The target was a transglutaminase-like domain-containing protein from a Poribacteria bacterium: MREFLRETCFCDHSHPLIRSIVEEIFEGAGDEVEIAIRAFEWVRDQVLYRFDYWAVKASETARKRQGMCANKANLQVALLRAAGVPAGYHLMRIRKEVLKPVAEPTLYRLTRPVTLHVFCSVFLNGRWVSADATVDGRLYRAAYAGRPGWSYVKWDGSFDYEIDRSFVVEDLGIHADIDELLATPPRFLNDELLRRANLHIEQLLSGVGISL

The starting design was a 63-residue minibinder: FIEGMTPAELVRYARENIETIQMVLAATILEKLFKIAKERGDKELYNQAEEIVKAYRDVLERQ

Structure prediction before any mutation:
């Protein structure tokens, strides 16, 4: 369990901004389960889903209040570890179809059929529980309500909060450290690509539809 | 840059530069090709664009 409390270069949970957020959101929490619920809800709904670079420290994601699955997972892990709660990175290979509701259509065509998904798992009451905080409530309503993919329900720490398993090709398990993964992103990522991908999300949230 | 290119010129440009073209430019070219193919009911152009998609995904996989 020590490795699931450890600070890393990208999981910089000693950073003053991370500590400040920990103090704010966990004030008065009575146990580790309540801490896990608060971290999940805060990351899910206060950190908006946006495409971003991979090599981003948890403190920088916290400052931006936006990120993609790996960024949000890293911030959630950082918040939990800073509060003394063991947390890790759950890796899955997933079918790209789960991303279709949020992906710009032409970029979606170019996406690999199977892609990597990263989310947070937390150790509660002697077992690992999935706490996938990727899709915020606004994005859920715009893209996933009435479709398979992500749910948007109350989480009490007692059940796995995950994507629909019908999209999972391979479960790669829970890892304590993904710094090497974050440091070696796809070479095609650049500012212009991210801007295009995120414009699509912004248009979706404003109610401007894109016809295929 | 690509604004004045015909569909055939766009297909040729993408094919000739498939190994080096930036993803955002490839996406811009393909978006235009699929739009034109749909507007004209041009099945052959659509198939050419789909083949470019497949080829470019292979390039991205090797990166």
């Amino acid at each position: 369990m020590r490795e699931f409390l450890r600070e890393t270069c990208f999981c910089d949970h000693s950073h003053p901004l991370i500590r400040s957020i920990v103090e704010e959101i966990f004030e008065g929490a009575g146990d580790e389960v309540e801490i896990a619920i608060r971290a999940f809800e805060w990351v899910r709904d206060q950190v908006l889903y946006r495409f971003d670079y991979w090599a981003v420290k948890a403190s920088e994601t916290a400052r931006k209040r936006q990120g993609m699955c790996a960024n949000k997972a890293n911030l959630q892990v950082a918040l939990l570890r800073a509060a003394g709660v063991p947390a890790g990175y759950h890796l899955m290979r997933i079918r790209k179809e789960v991303l279709k509701p949020v992906a710009e259509p032409t970029l979606y065509r170019l996406t690999r059929p199977v892609t990597l998904h990263v989310f947070c798992s937390v150790f509660l009451n002697g077992r690992w529980v999935s706490a996938d905080a990727t899709v915020d409530g606004r994005l859920y309503r715009a893209a996933y309500a009435g479709r398979p993919g992500w749910s948007y329900v109350k989480w009490d720490g007692s059940f796995d909060y995950e994507i629909d398993r019908s999209f999972v090709v391979e479960d790669l398990g829970i890892h304590a450290d993904i710094d090497e993964l974050l440091a070696t992103p796809p070479r095609f990522l650049n500012d212009e690509l991210l801007r295009r991908a995120n414009l699509h999300i912004e248009q979706l949230l404003s109610g401007v539809g894109i016809s295929l | 840059f690509i604004e004045g290119m015909t569909p055939a010129e766009l297909v040729r440009y993408a094919r000739e530069n498939i190994e080096t073209i930036q993803m955002v430019l490839a996406a811009t070219i393909l978006e235009k090709l699929f739009k034109i193919a749909k507007e004209r009911g041009d099945k052959e152009l659509y198939n050419q664009a789909e083949e470019i998609v497949k080829a470019y995904r292979d390039v991205l996989e090797r990166q």

The site combined a hydrophobic patch on the target (L110, F188, L193) with polar and charged residues, including T106, R109, R112, N190 and R196. The binder met it mainly through helices 2 and 3. Residues cited below with numbers up to 63 are the binder's, and higher numbers are the target's. All structures and binding outcomes were predicted by computation, and none was measured. Each variant was built on the running best and compared with it.

The first mutation, L to M at position 30, was predicted to bind far worse. L30, in helix 2, had rested against the target's L110. Methionine is similarly hydrophobic but more flexible. The variant could not be placed reliably on the target, so the cause remained unclear.

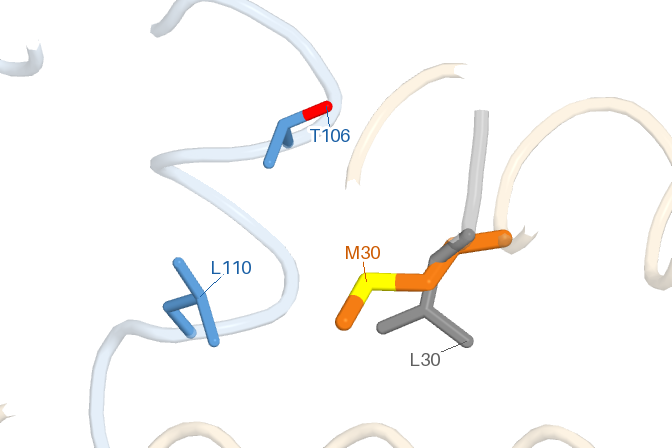
L to M at position 30 near target T106 and L110, with the old side chain gray, the new one orange and target residues blue, as in all close-ups. In every panel, a dashed line is a polar contact in that particular model; the text goes by what most predictions agree on, which may be fewer bonds.

Changing E to N at position 19 stabilized the modelled complex, and this variant became the running best. Neither residue at this loop position made a lasting target contact. Elsewhere, L60 gained contact with the target's R112, and E31 lost contact with T106. Any benefit was presumably indirect, through loop shape or the removal of a negative charge.

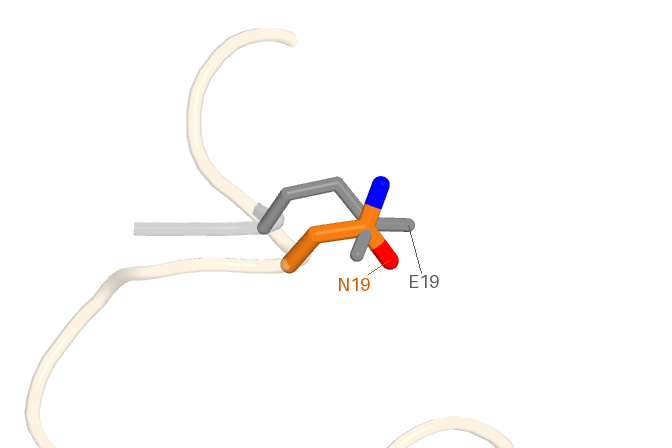
E to N at position 19, with no target residue near enough to draw.

The variant combining A to V at position 27, E to A at 31 and E to K at 61 looked like a worse binder in the prediction. V27 reached beyond T106 to the target's L107 and R196, but A31 gave up the salt bridge to R196, and K61 found no stable partner. M23 lost L107 and L110, and V53 lost L110. The larger valine may have displaced its neighbours, although no mutation could be singled out.

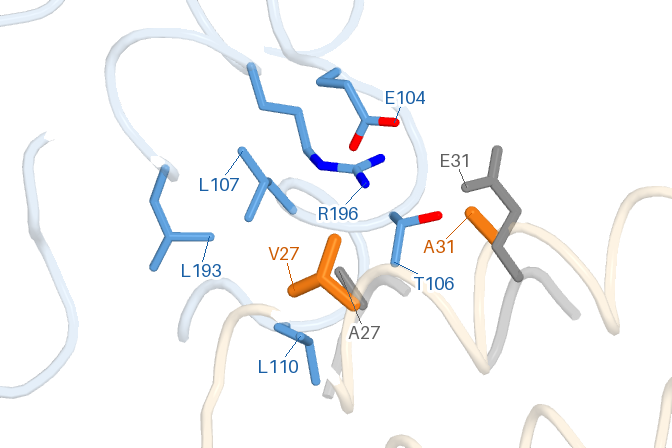
A to V at position 27 and E to A at 31, with target E104, T106, L107, L110, L193 and R196.

Against the running best, L to I at position 30 lowered predicted affinity. The side chain moved from the target's L110 to T106. E61 gained a salt bridge to R112, but contacts of M23 with L107, V24 with L193 and A27 with T106 disappeared, suggesting that helix 2 sat less snugly in this design.

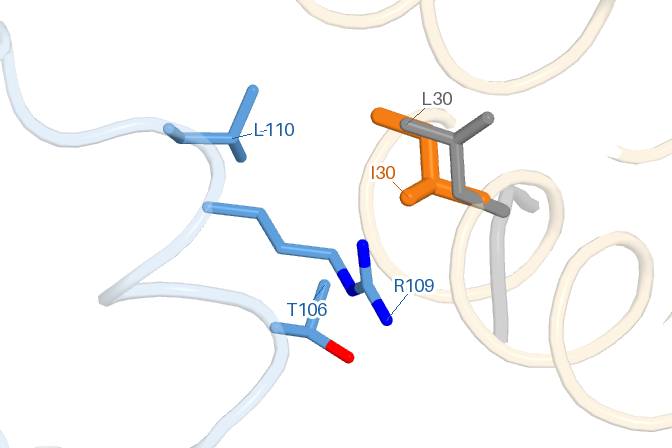
L to I at position 30, with target T106, R109 and L110.

Given E to K at position 31, E to D at 61 and Q to V at 63, predicted binding dropped sharply. K31 replaced a salt bridge to the target's R196 with a like-charge pairing. D61 only grazed R112, while V63 gained contact with R187 and A27 with L107. Repulsion may have contributed, but the mutations were not separated here.

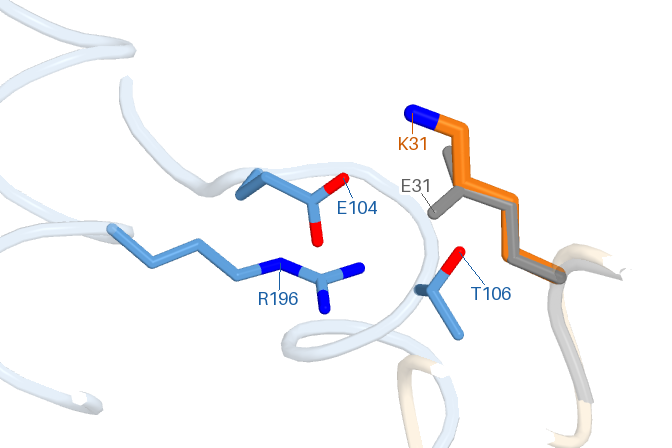
E to K at position 31, with target E104, T106 and R196.

Together, A to I at position 26, Y to L at 46 and L to F at 60 appeared to leave computed affinity lower. I26 settled against the target's L110, and F60 added L110 and T111 to the contacts leucine had made with R112 and F188. L46 stayed clear of the target. E31 gained a hydrogen bond to T106, but E50 lost its salt bridge to R109. More hydrophobic contact thus did not ensure a better result.

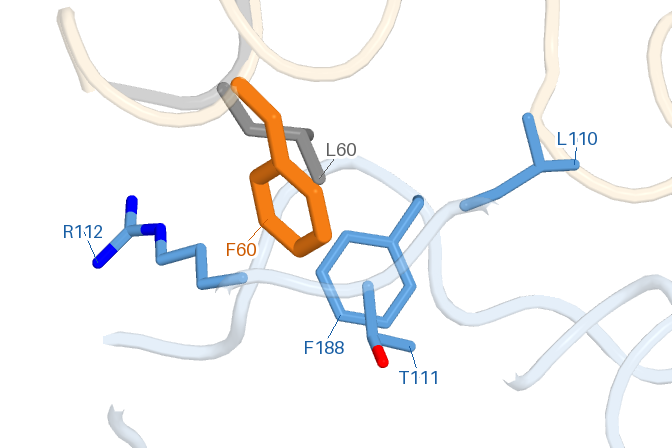
L to F at position 60, with target L110, T111, R112 and F188.

For T to D at position 28, the prediction was essentially no change. In helix 2, a hydrogen bond to the target's R196 became a salt bridge. Aspartate complements arginine, but the exchange was not enough to replace the running best.

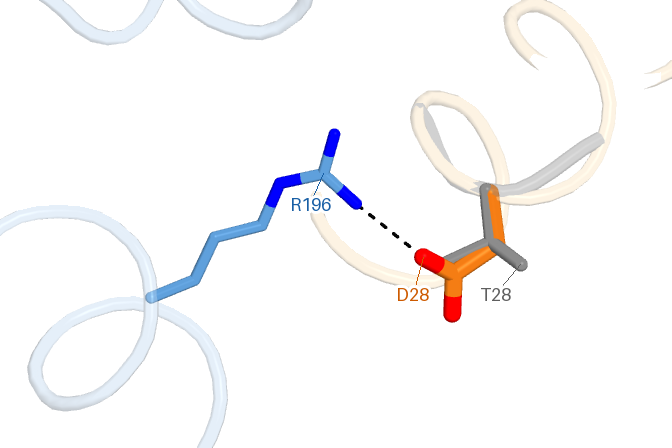
T to D at position 28, with target R196.

Combining T to D at position 28 with F to S at 34 and Y to E at 46 stabilized the predicted complex, and all three were carried forward. D28 again paired with the target's R196. F34 had lain against R109, which S34 only brushed, and E46 had no persistent contact. E31 gained a hydrogen bond to T106, while V53 lost L110. Since D28 alone had been neutral, the gain probably required at least one of the aromatic-to-polar replacements.

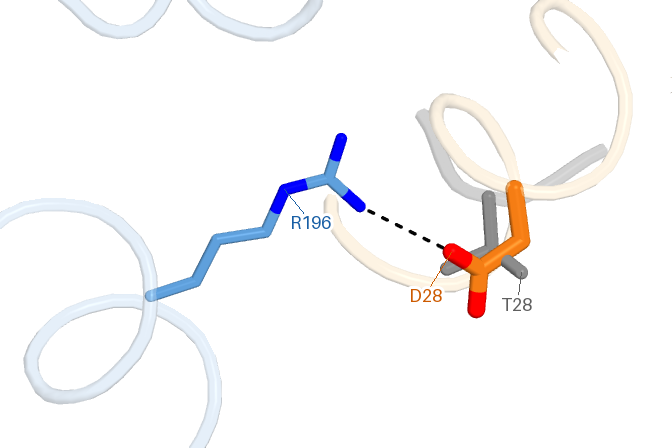
T to D at position 28 in the combined variant, with target R196.

The variant with E to F at position 61 looked like a far worse binder when modelled. E61, in helix 3, had only skimmed the target's R112 and P113, and F61 likewise skimmed R112. These contacts did not explain so large a loss, although an acid may suit the neighbourhood of an arginine better.

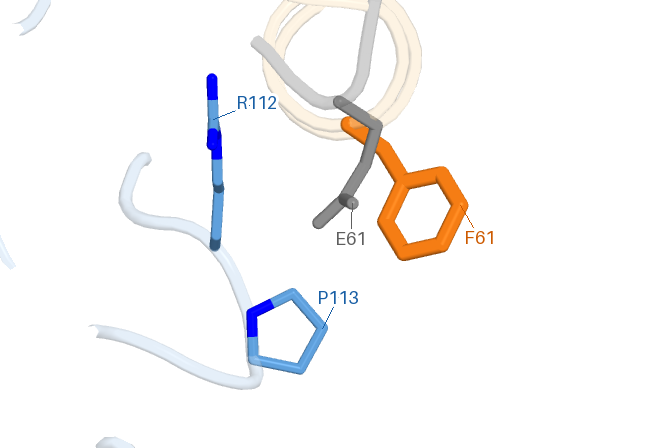
E to F at position 61, with target R112 and P113.

Relative to the running best, R to I at position 57 raised predicted affinity, and the mutation was kept. R57 had hydrogen-bonded to the backbone of the target's R109 but lay near the positively charged K96. I57 instead rested against P113, while L60 lost contact with T111. Relief of repulsion and a nonpolar contact with proline plausibly outweighed the lost hydrogen bond.

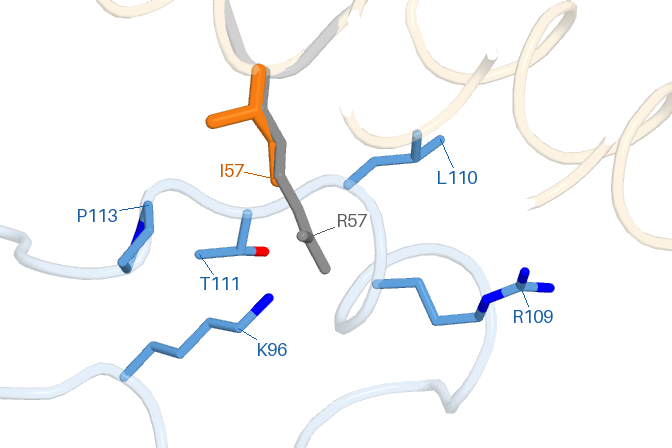
R to I at position 57, with target K96, R109, L110, T111 and P113.

With E to K at position 31 alone, predicted binding stayed about level. Lysine kept the contact with the target's T106, giving up both the salt bridge to R196 and an unfavorable proximity to E104. V24 gained R196 and V53 regained L110. The charge effects may have cancelled, particularly with D28 now available to pair with R196.

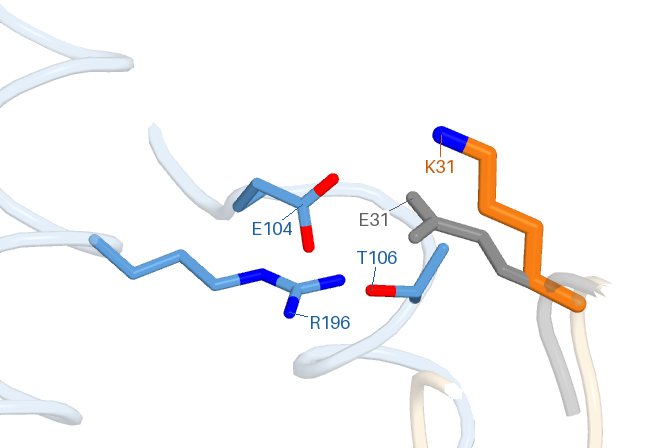
E to K at position 31, with target E104, T106 and R196.

On this later design, L to I at position 30 seemed to leave computed affinity where it was. Isoleucine again traded the target's L110 for T106, but the other helix 2 contacts survived and V53 picked up L110. The earlier penalty apparently depended on the surrounding design.

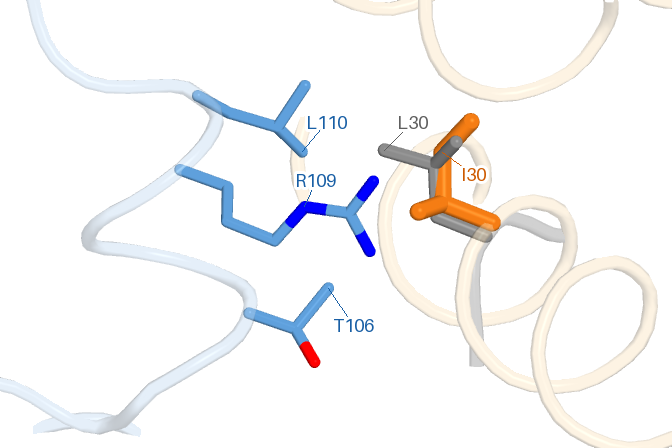
L to I at position 30 on the later design, with target T106, R109 and L110.

For Y in place of L at position 30, the prediction was little or no change. Tyrosine left the target's L110 to lie against R109 and hydrogen-bond to it. V53 again took up L110, which may have compensated.

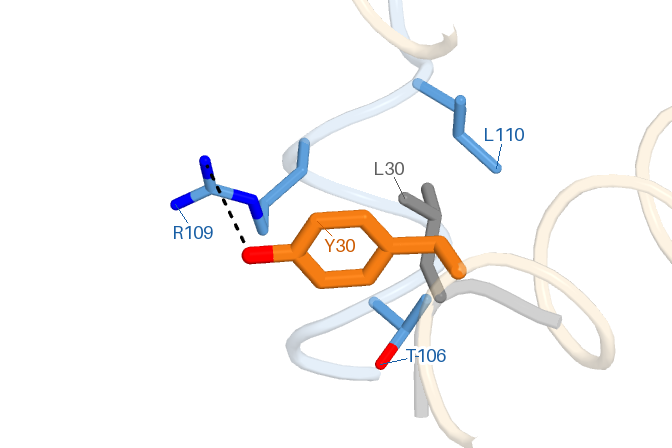
L to Y at position 30, with target T106, R109 and L110.

Introducing A to R at position 49, Y to R at 56 and Q to F at 63 severely destabilized the modelled complex, leaving no dependable binding geometry. A49 and Q63 had made little or no contact, whereas Y56 had covered the target's L110. Losing that ring and adding positive charges near an arginine-rich surface were both plausible causes.

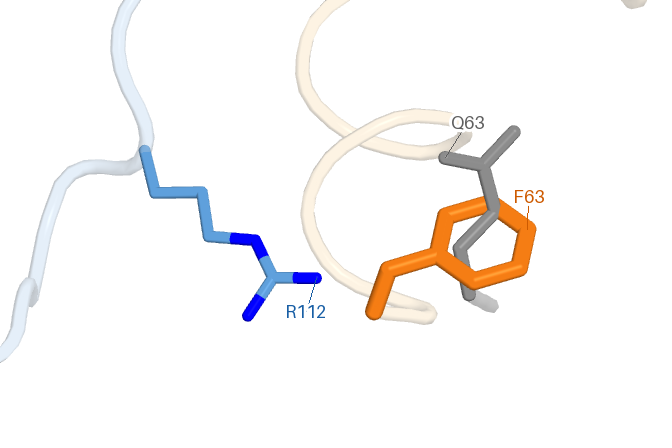
Q to F at position 63 near target R112, with the variant superposed on the earlier design's pose.

The variant with M to K at position 23, A to I at 26 and E to P at 31 looked like a far worse binder, with no reliable predicted placement. M23 had sat among the target's L107, L110, F188 and L193, a poor environment for a charge. A26 had only grazed L110. Proline removed the E31 salt bridge to R196 and could have disrupted helix 2, so the cause was ambiguous.

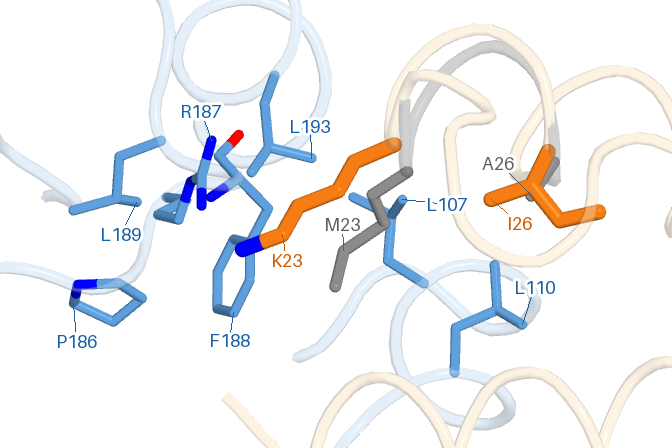
M to K at position 23 and A to I at 26, superposed on the earlier design's pose, with target L107, L110, P186 to L189 and L193.

Compared with the running best, V to W at position 53 greatly lowered predicted affinity, and no trustworthy complex emerged. V53, in helix 3, had sat against the target's R109. Tryptophan was probably too bulky for that space.

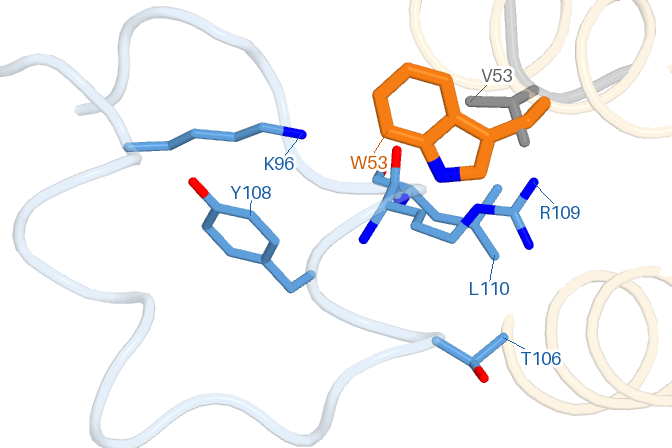
V to W at position 53, superposed on the earlier design's pose, with target K96, T106, Y108, R109 and L110.

Given M to I at position 23, S to F at 34 and Y to K at 56, predicted binding dropped. I23 kept the target's F188 and L193 but no longer reached L107 or L110. F34 lay against R109, replacing a hydrogen bond that S34 made in the running best, and K56 still touched L110. I57 shifted from P113 to L110, L60 lost R112, and Q22 lost its hydrogen bond to N190. Isoleucine's shorter reach was one possible cause.

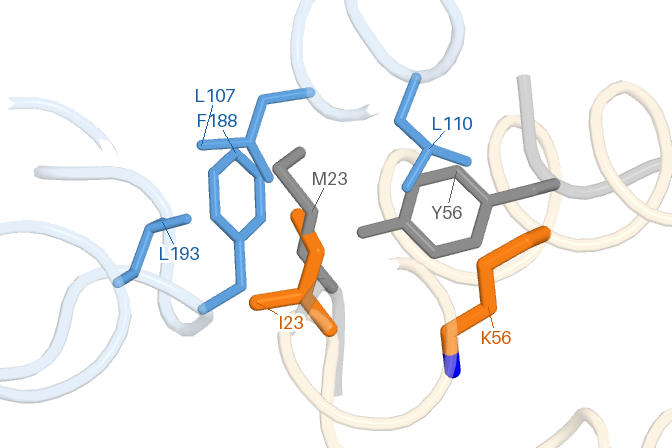
M to I at position 23 and Y to K at 56, with target L107, L110, F188 and L193.

Changing V to I at position 24 appeared to leave predicted affinity unchanged. The larger side chain kept the target's E192 and L193 and added R196, but the loss of the hydrogen bond from Q22 to N190 may have offset this.

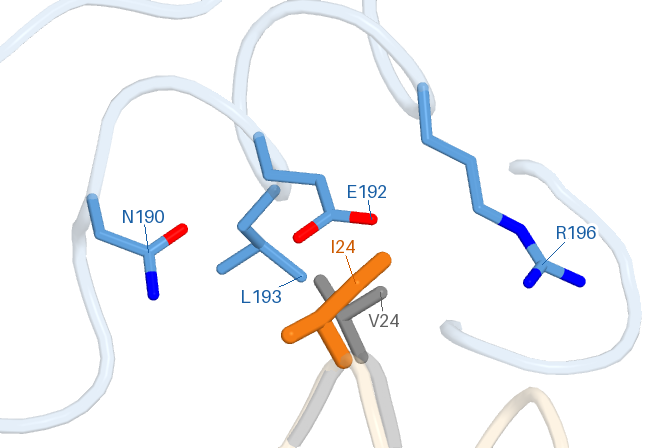
V to I at position 24, with target N190, E192, L193 and R196.

The overall best design carried E to N at position 19, T to D at 28, F to S at 34, Y to E at 46 and R to I at 57. It was predicted to bind far better than the starting design, with a confidently modelled interface.

Its sequence was: FIEGMTPAELVRYARENINTIQMVLAADILEKLSKIAKERGDKELENQAEEIVKAYIDVLERQ

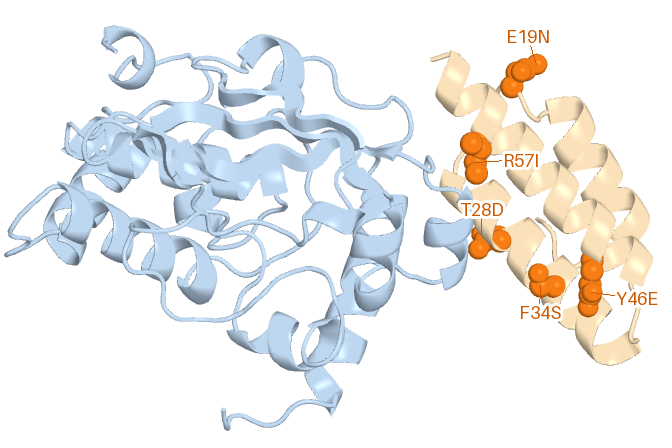
The final complex, with the target pale blue, the binder pale orange and side chains that differ from the start as orange spheres.

Overall, the predictions favored a hydrophobic centre on the binder: a long, uncharged M23 reaching the target's L107, L110, F188 and L193, supported by V24 on L193, Y56 on L110 and L60 on F188. They favored a compact side chain at 53 and isoleucine over arginine at 57, beside P113. At the rim, the best model paired D28 and E31 with R196, S34 and E50 with R109, and Q22 with N190, although the charges at 28 and 31 mattered little when changed singly. It also kept the indirect changes N19 and E46. Position 30 tolerated tyrosine and, in the later design, isoleucine, but nothing tried improved on leucine. The predictions argued against methionine at 30, tryptophan at 53 and phenylalanine at 61. Less certainly, because the evidence came from combined mutations, they disfavored other replacements of E61, positive charge at 23 or 56, added bulk at 26 or 27, and proline within helix 2.